Researcher: The binder covers a surface of dihydrofolate reductase where nonpolar side chains lie among arginines and a lysine, on helices and neighbouring loops.

The target sequence is: MRQQQPILTCVVAMDRQRLIGADNRLPWHLPADLAHFKRLTLGGTLLMGRRTFESIGRPLPQRRSIVLSRDPGFQAEGCTVVDSVEAALDAAGDMPEVFVIGGARLFEQLLPQCGRLHLTVIDHEFQGDTWMPELDAGWQEISQEAHEPDERNAWPYRFITLERSAITQG

The starting design, a 65-residue minibinder, is: QSDRDFISEEEKERLLRELEERIKEAEEVDKDKYRKYMDIYRFVFLMPGLTREIEREAKAELDAI

In silico complex, binder last:
Amino acid sequence: MRQQQPILTCVVAMDRQRLIGADNRLPWHLPADLAHFKRLTLGGTLLMGRRTFESIGRPLPQRRSIVLSRDPGFQAEGCTVVDSVEAALDAAGDMPEVFVIGGARLFEQLLPQCGRLHLTVIDHEFQGDTWMPELDAGWQEISQEAHEPDERNAWPYRFITLERSAITQG
Amino acid sequence: QSDRDFISEEEKERLLRELEERIKEAEEVDKDKYRKYMDIYRFVFLMPGLTREIEREAKAELDAI
């Protein structure tokens, strides 16, 4: 190997049918999942597609945002814009972990390279237009936490952490 | 400078609760407003601390909806 690469960690929430989006937005309001996302990513480096960045509208504070776009005219103040995954990993530098936060095309492209996945599964069926790819057999669930609905969170949900088997992780 | 730059957690929670009320009002009624309120909510929620500058921007965005 010529260079040490960070671990790519996907962070994603989906419904029971693997839905992750509707009109470039989350189809649900689930504050517990936002808290989970914040806890995982604060202080970290994020990798996202252009559409995901445009949905957020500005870089999240105390996180370093890398935005993948092949449009040479695209600029995002306060972010690092790159045109390839390789350039994104180079821009991450010595960081041990980079959080891949979407969208669906980026998940599809990068899941084969990710070593860890933080998955929220919401026990409800929403309407939308964007889905998470199915996970291959190389993913092993290492933990999960089940949660019941409460005053602010209307559906049951689980936080699941998966890792690729030790044989497939570099 | 540091204390005056950030709003209290109570002020932040109040803004989040106001946004939750707006989200509920727009749900199933006005999809565009629902999306806009959700975008503001997510951004405010995901910040580790909210500066007065960003609070002001968020409130201006909310008022424009």
């Amino acid at each position: 190997m010529r260079q040490q690469q960070p671990i790519l960690t996907c962070v994603v929430a989906m419904d029971r049918q693997r839905l992750i989006g509707a009109d470039n937005r989350l189809p649900w309001h689930l504050p517990a999942d936002l808290a989970h996302f914040k806890r995982l990513t604060l202080g970290g480096t994020l990798l996202m597609g252009r559409r995901t960045f445009e949905s957020i509208g500005r870089p999240l504070p105390q996180r370093r945002s890398i935005v993948l776009s092949r449009d040479p005219g695209f600029q995002a103040e306060g972010c690092t814009v790159v045109d390839s995954v390789e350039a994104a990993l180079d821009a991450a530098g010595d960081m041990p972990e980079v959080f891949v936060i979407g969208g669906a095309r980026l998940f599809e492209q990068l899941l084969p390279q990710c070593g860890r996945l933080h998955l929220t599964v919401i026990d409800h069926e929403f309407q939308g237009d964007t889905w998470m790819p199915e996970l291959d057999a190389g993913w092993q669930e290492i933990s999960q936490e089940a949660h019941e609905p409460d005053e602010r969170n209307a559906w049951p949900y689980r936080f699941i952490t998966l890792e690729r088997s030790a044989i497939t992780q570099g | 400078q540091s204390d005056r730059d950030f709003i209290s957690e109570e002020e932040k929670e109040r803004l989040l609760r106001e946004l939750e009320e707006r989200i509920k009002e727009a749900e199933e009624v006005d999809k565009d407003k629902y999306r806009k309120y959700m975008d503001i909510y997510r951004f405010v929620f995901l910040m580790p601390g909210l500066t007065r500058e960003i609070e002001r921007e968020a409130k201006a965005e909310l008022d424009a909806i």

How does it sit?

Modeller: Its second helix runs across the target from Arg25 past His29 and Leu34 to Lys38, with the first and third helices offering charged side chains on either side. All the structures and outcomes we discuss come from computation, and none has been measured.

Researcher: What does M47L do, in the loop after the binder's second helix?

Modeller: It is expected to make little difference, so the starting design stays. Like methionine, leucine rests against the target's Pro61 and keeps the backbone hydrogen bond to its Lys38. Either nonpolar side chain seems to serve.

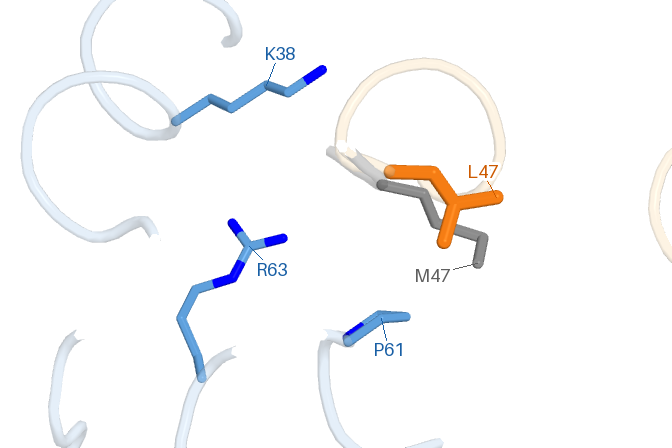
M47L near the target's Lys38, Pro61 and Arg63, with the old side chain gray, the new one orange and target residues blue. In every panel, a dashed line is a polar contact in that particular model; only those that persist from model to model count as bonds in the text.

Researcher: And R17H, in the first helix?

Modeller: No real change is expected, and it is not kept. The binder's Arg17 lies against the target's Arg152, while histidine makes no lasting contact. Losing that contact may be offset by relieving the repulsion between positive charges.

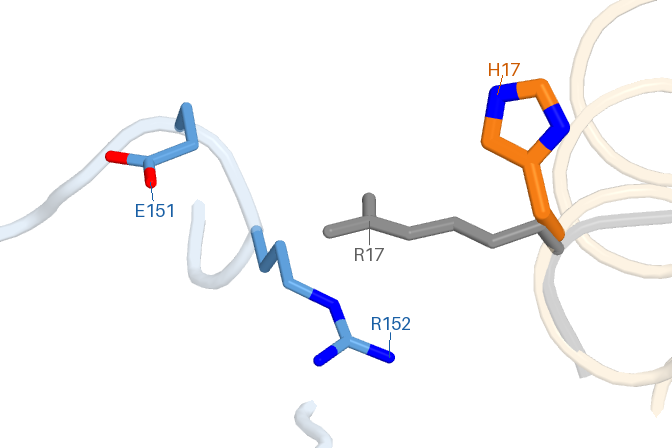
R17H with the target's Glu151 and Arg152.

Researcher: What about D39P+L46V, both in the second helix?

Modeller: That is expected to hurt badly, and is dropped. The binder can no longer be placed reliably on the target. Its Asp39 had a salt bridge to the target's Arg25, and its Leu46 nestled among the target's Leu34, Phe37, Lys38 and Leu60. Proline disrupts helices and valine has less reach, so either could be responsible.

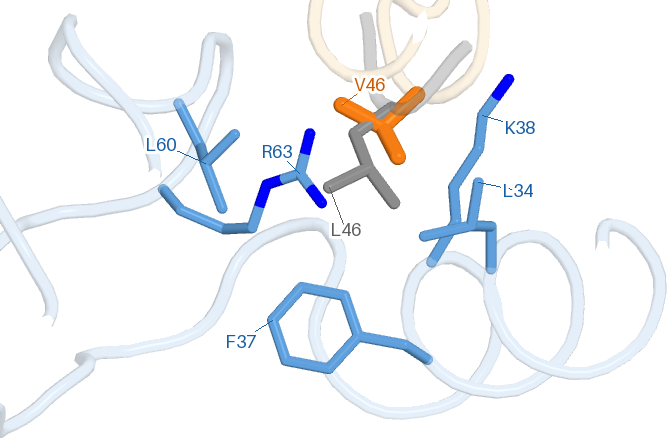
L46V with the target's Leu34, Phe37, Lys38, Leu60 and Arg63.

Researcher: How does Y34W+M38A fare, earlier in that helix?

Modeller: This pair is expected to help greatly, making it the best design so far. The binder's Tyr34 only grazed the target's loop from Pro27 to His29, whereas tryptophan lies against Trp28. Alanine gives up Met38's contact with the target's His29, which the binder's Ile23 now meets. A broader ring and a smaller neighbour may let the surfaces fit more closely, but neither change can take the credit alone.

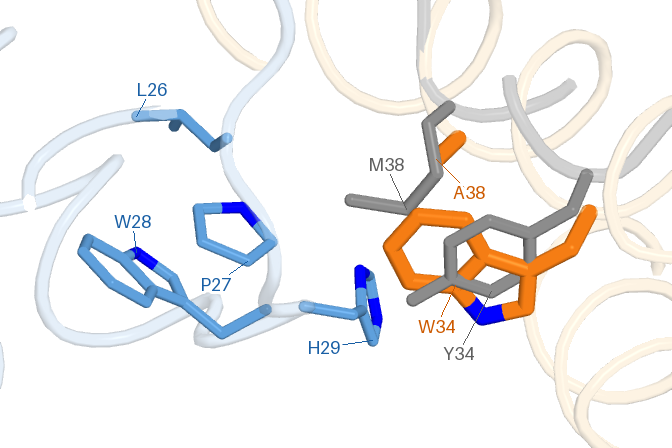
Y34W+M38A beside the target's Leu26, Pro27, Trp28 and His29.

Researcher: Building on that, what of L46W+I54W, in the second and third helices?

Modeller: We would expect it to hurt, so neither change stays. The binder's Trp46 still reaches the target's Leu34, Phe37 and Leu60 and adds a hydrogen bond to Leu34's backbone, but loses leucine's contact with Lys38. The binder's Trp54 leans on the target's Arg58, which isoleucine only brushed. The contacts don't explain the decline, though the bulky rings may fit awkwardly.

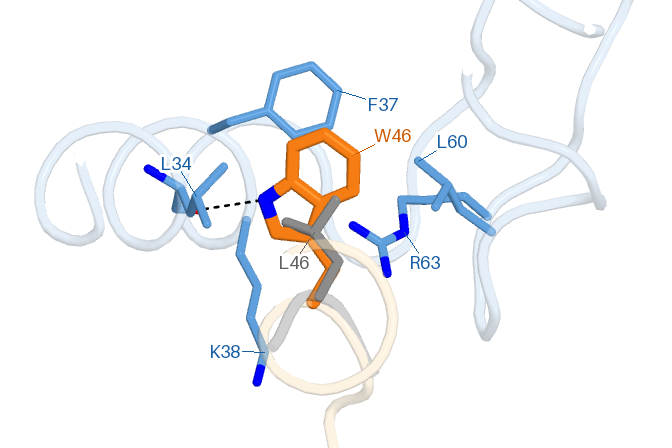
L46W among the target's Leu34, Phe37, Lys38, Leu60 and Arg63.

Researcher: What happens with I23N, in the first helix?

Modeller: On its own it is expected to hurt a great deal, and isoleucine stays. Asparagine loses the contact with the target's His29, and the binder's Trp34 also comes away from the target's Trp28. That suggests the nonpolar Ile23 supports this whole patch in a way a small polar amide cannot.

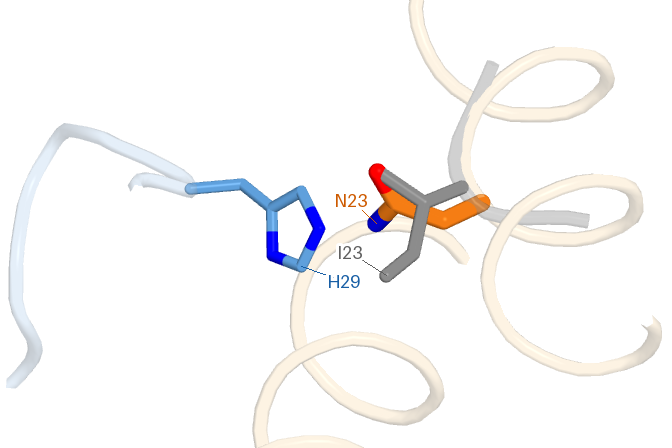
I23N beside the target's His29.

Researcher: And R17L+F45H, in the first and second helices?

Modeller: Together they are expected to hurt, and are set aside. In the best design so far, Arg17 has a salt bridge to the target's Glu151. Leucine loses it and hardly reaches Arg152. The binder's His45 keeps phenylalanine's contacts with the target's Leu34, Ala35 and Lys38, but puts a polar ring on a mostly nonpolar surface. Either could account for the cost.

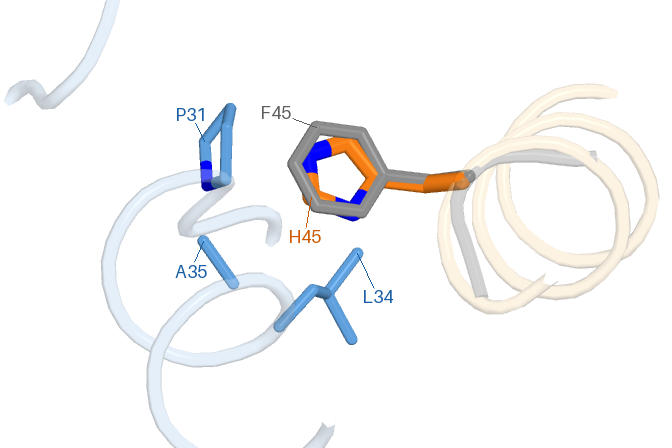
F45H with the target's Pro31, Leu34 and Ala35.

Researcher: What about W34F+G49E, in the second helix and the loop after it?

Modeller: The pair is expected to hurt, so Trp34 and Gly49 remain. Phenylalanine still meets the target's Trp28 and adds His29. Glutamate just skims the target's Gln62, where glycine had no lasting contact, and the binder's Leu46 loses the target's Leu34. The smaller ring may matter, or the loop may need glycine's flexibility.

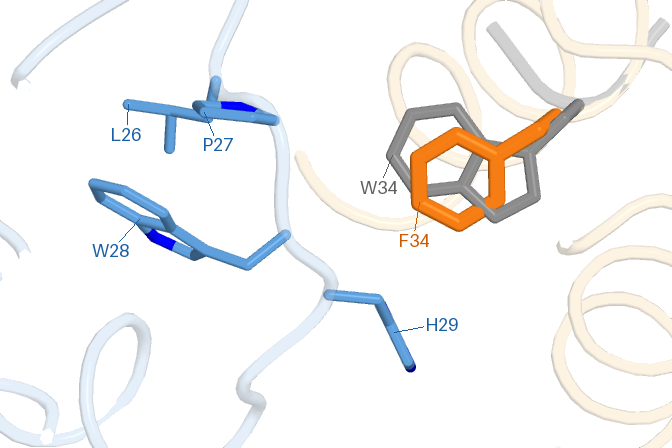
W34F beside the target's Leu26, Pro27, Trp28 and His29.

Researcher: How does Y41H do, midway along the second helix?

Modeller: It is expected to help, and joins the best design so far. Tyrosine touched the target's His29, Pro31 and Leu34, and histidine keeps only His29 and Pro31. The binder's Phe45 gains Pro31, while its Glu57 loses a salt bridge to the target's Arg58. The smaller ring may sit more comfortably here, though the contacts give no clear reason.

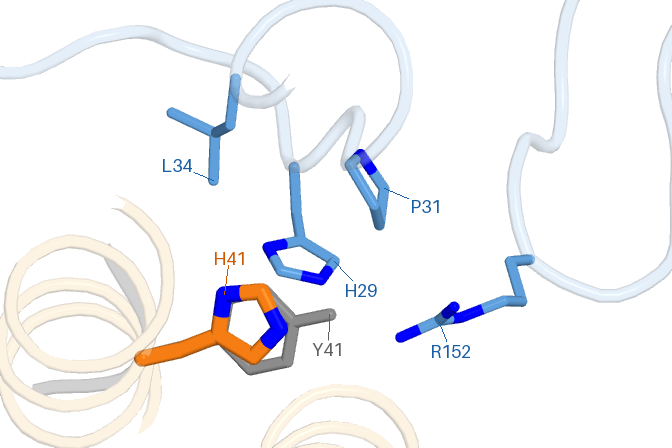
Y41H with the target's His29, Pro31, Leu34 and Arg152.

Researcher: And R35Q+F43L, along the same helix?

Modeller: These are expected to help, and both are carried forward. Glutamine gives up arginine's salt bridge to the target's Asp23 but stays against Arg25, no longer setting a positive charge beside it. Leucine meets the target's Arg58 as phenylalanine did. The binder's Glu20 and Pro48 gain the target's His29 and Pro61 respectively, while its Trp34 loses His29 and its Leu46 loses Lys38. Reduced repulsion is plausible, but the two changes can't be separated.

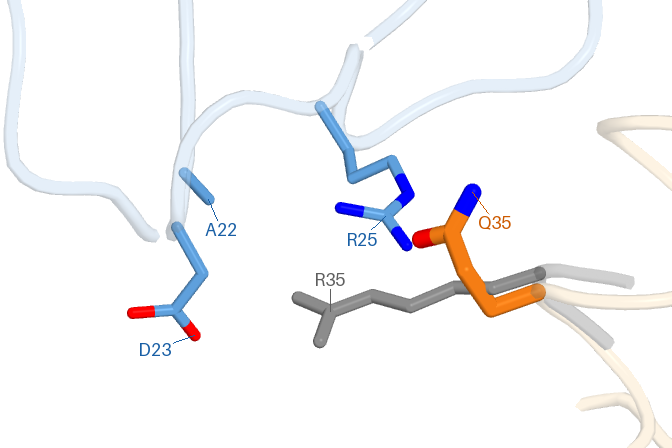
R35Q near the target's Ala22, Asp23 and Arg25.

Researcher: What does M47L+P48D do in the loop?

Modeller: It is expected to hurt severely, and is discarded. Leucine again keeps methionine's contacts. The binder's Pro48 sat against the target's Leu42, Pro61 and Gln62, and aspartate loses Pro61 while gaining a salt bridge to Lys38. Since M47L alone was neutral earlier, suspicion falls on P48D. Proline's rigid, nonpolar ring may be worth more here than a charge pair.

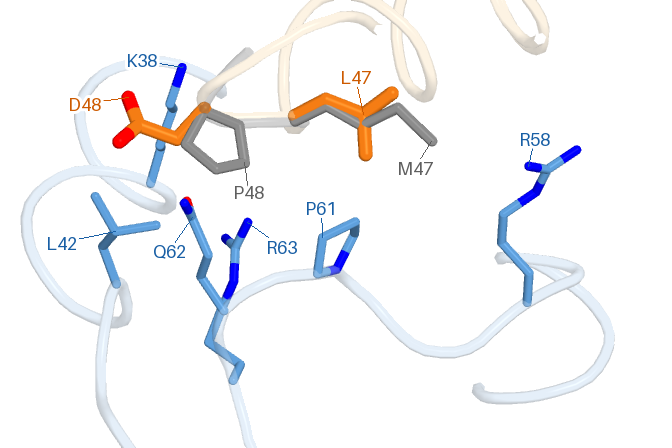
M47L+P48D with the target's Lys38, Leu42, Pro61 and Gln62.

Researcher: What about D39H+M47A?

Modeller: That combination is expected to hurt and is not taken up. Histidine trades Asp39's salt bridge with the target's Arg25 for contact with Ile56. Alanine only brushes the target's Lys38, Pro61 and Arg63, without methionine's backbone hydrogen bond. The binder's His41 also loses a hydrogen bond to the target's His29, so several losses could contribute.

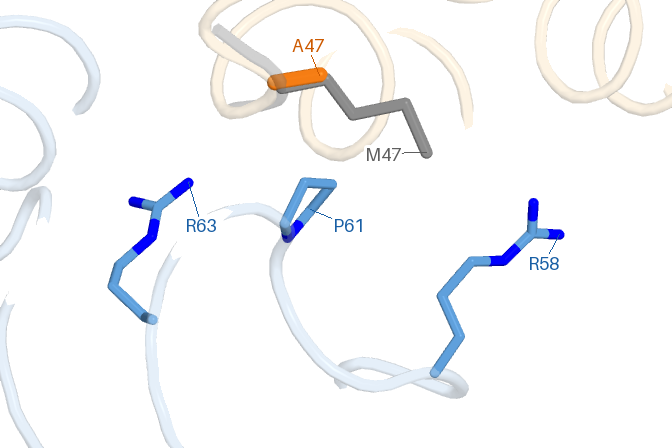
M47A, from D39H+M47A, near the target's Arg58, Pro61 and Arg63.

Researcher: And M47A by itself?

Modeller: Alone, too, it is expected to hurt, so methionine stays. The backbone hydrogen bond to the target's Lys38 survives, but the contact with Pro61 goes, and the binder's Glu20 leaves the target's His29. Since leucine was tolerated, this position seems to need enough nonpolar length to reach Pro61.

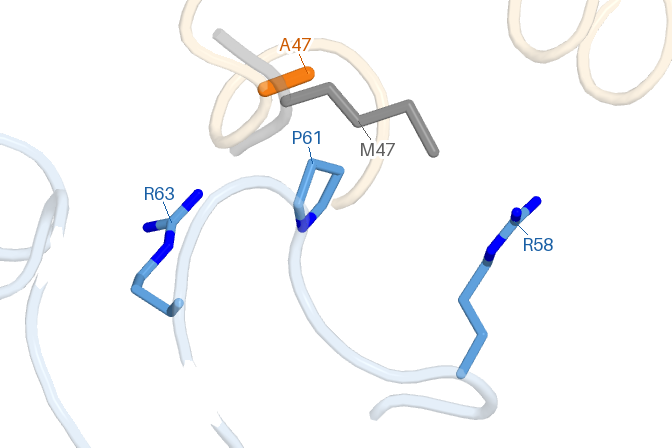
M47A alone, near the target's Arg58, Pro61 and Arg63.

Researcher: What happens with F45A, near the end of the second helix?

Modeller: It is expected neither to help nor to hurt, and Phe45 is retained. Alanine keeps the target's Leu34 but loses Pro31, Ala35 and the backbone hydrogen bond to Lys38. The binder's Trp34 regains the target's His29, which may compensate. Despite its broad contact, the ring appears dispensable.

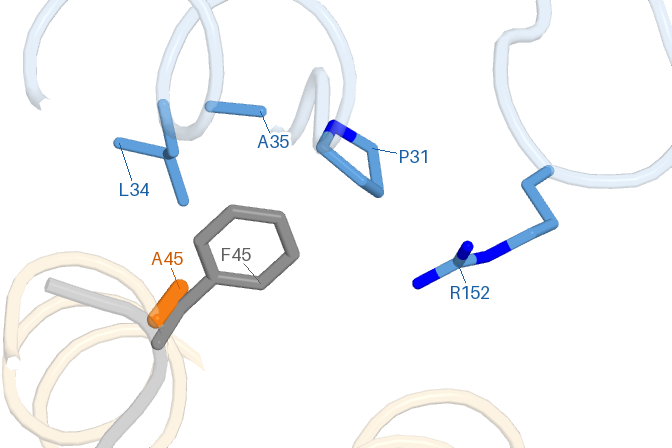
F45A with the target's Pro31, Leu34, Ala35 and Arg152.

Researcher: And D32E+A38K, in the same helix?

Modeller: The expected result is about even, so the best design so far stands. Neither acid at the binder's position 32 holds a target contact. Unlike alanine, lysine reaches the target's His29 and hydrogen bonds to the backbone of Leu26 and Trp28. However, the binder's Glu20 loses His29 and its His41 loses the hydrogen bond there, so gains and losses may cancel.

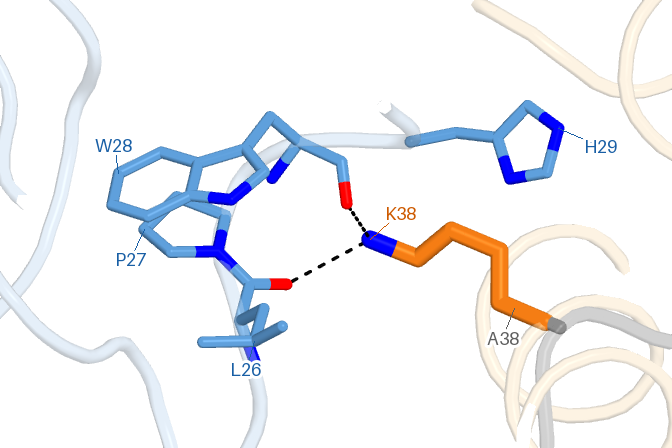
A38K beside the target's Leu26, Pro27, Trp28 and His29.

Researcher: How does D39A+F45L fare?

Modeller: It is expected to hurt considerably, and neither change is kept. Alanine removes the salt bridge to the target's Arg25. Leucine keeps Phe45's contacts with the target's Pro31, Leu34 and Lys38, but loses Ala35. Because even alanine was tolerated at the binder's position 45, losing Asp39 is the likelier cause, though that change never appears alone.

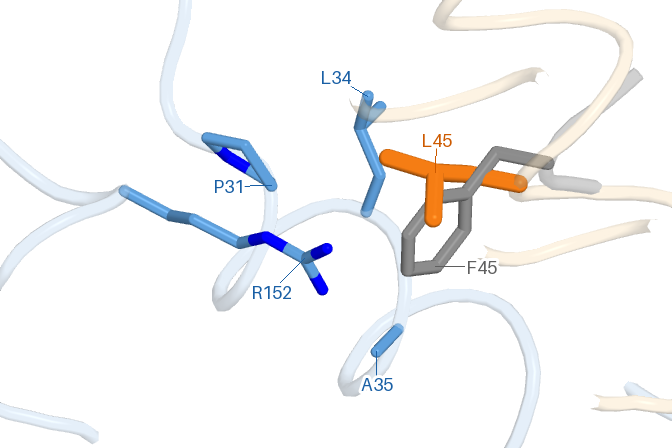
F45L, from D39A+F45L, with the target's Pro31, Leu34, Ala35 and Arg152.

Researcher: What about R42M+F45L?

Modeller: This is expected to hurt heavily, and is left behind. The binder adopts a different pose. Its Arg42 lay along the target's Leu34 and hydrogen bonded to the backbone of Ser55, whereas methionine ends up against Phe37 and Leu60. The binder's Leu45 moves over to the target's Ile56 and Arg58. Methionine cannot donate that hydrogen bond, which may help fix the binder's position, but F45L could contribute too.

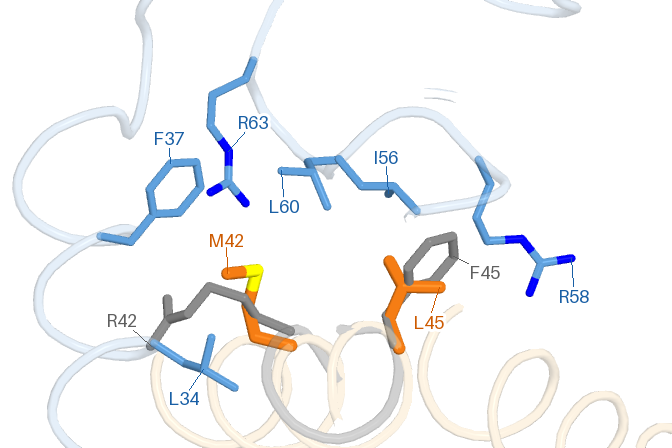
R42M+F45L with the target's Leu34, Phe37, Ile56, Arg58 and Leu60, the old binder laid onto the new pose.

Researcher: Which design comes out best overall?

Modeller: The one carrying Y34W+R35Q+M38A+Y41H+F43L. It is predicted to bind far better than the start, with a confidently modelled interface.

Its sequence is: QSDRDFISEEEKERLLRELEERIKEAEEVDKDKWQKYADIHRLVFLMPGLTREIEREAKAELDAI

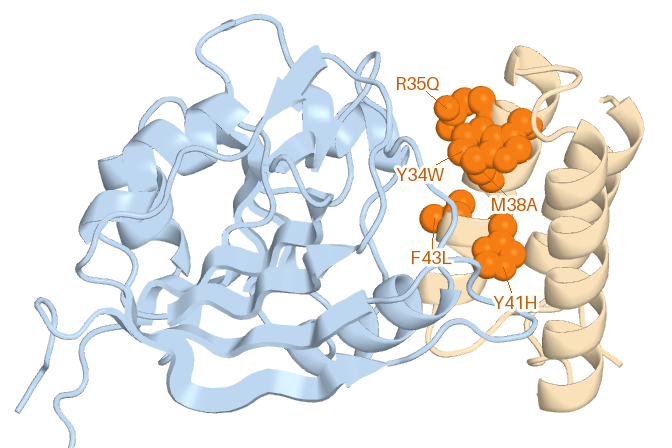
The whole final complex, with the target pale blue, the binder pale orange and side chains that differ from the start as orange spheres.

Researcher: So what does this target want from a binder?

Modeller: The predictions favor close nonpolar fit at both ends of the second helix. At one end, the binder's Ile23 and Trp34 cover the target's His29 and Trp28, with Ala38 and His41 alongside. At the other, the binder's Leu46 sits among the target's Leu34, Phe37 and Leu60. The binder's loop needs methionine or leucine at 47 to reach the target's Pro61, and probably proline at 48.

In between, they favor an acidic Asp39 and a neutral Gln35 facing the target's Arg25, Arg42 bonding to the target's Ser55 backbone, and Leu43 against the target's Arg58. Those preferences, like those for Trp34 and Leu46, rest on paired changes and are less certain. The binder's position 45 tolerates alanine, and 38 appears to accept lysine.

The predictions argue against a small polar residue at the binder's position 23, alanine at 47 and, more tentatively, aspartate at 48, proline within the second helix or a resized side chain at 46. A new salt bridge or hydrogen bond is not reason enough for a change, since several designs gain one and are expected to bind no better, or worse.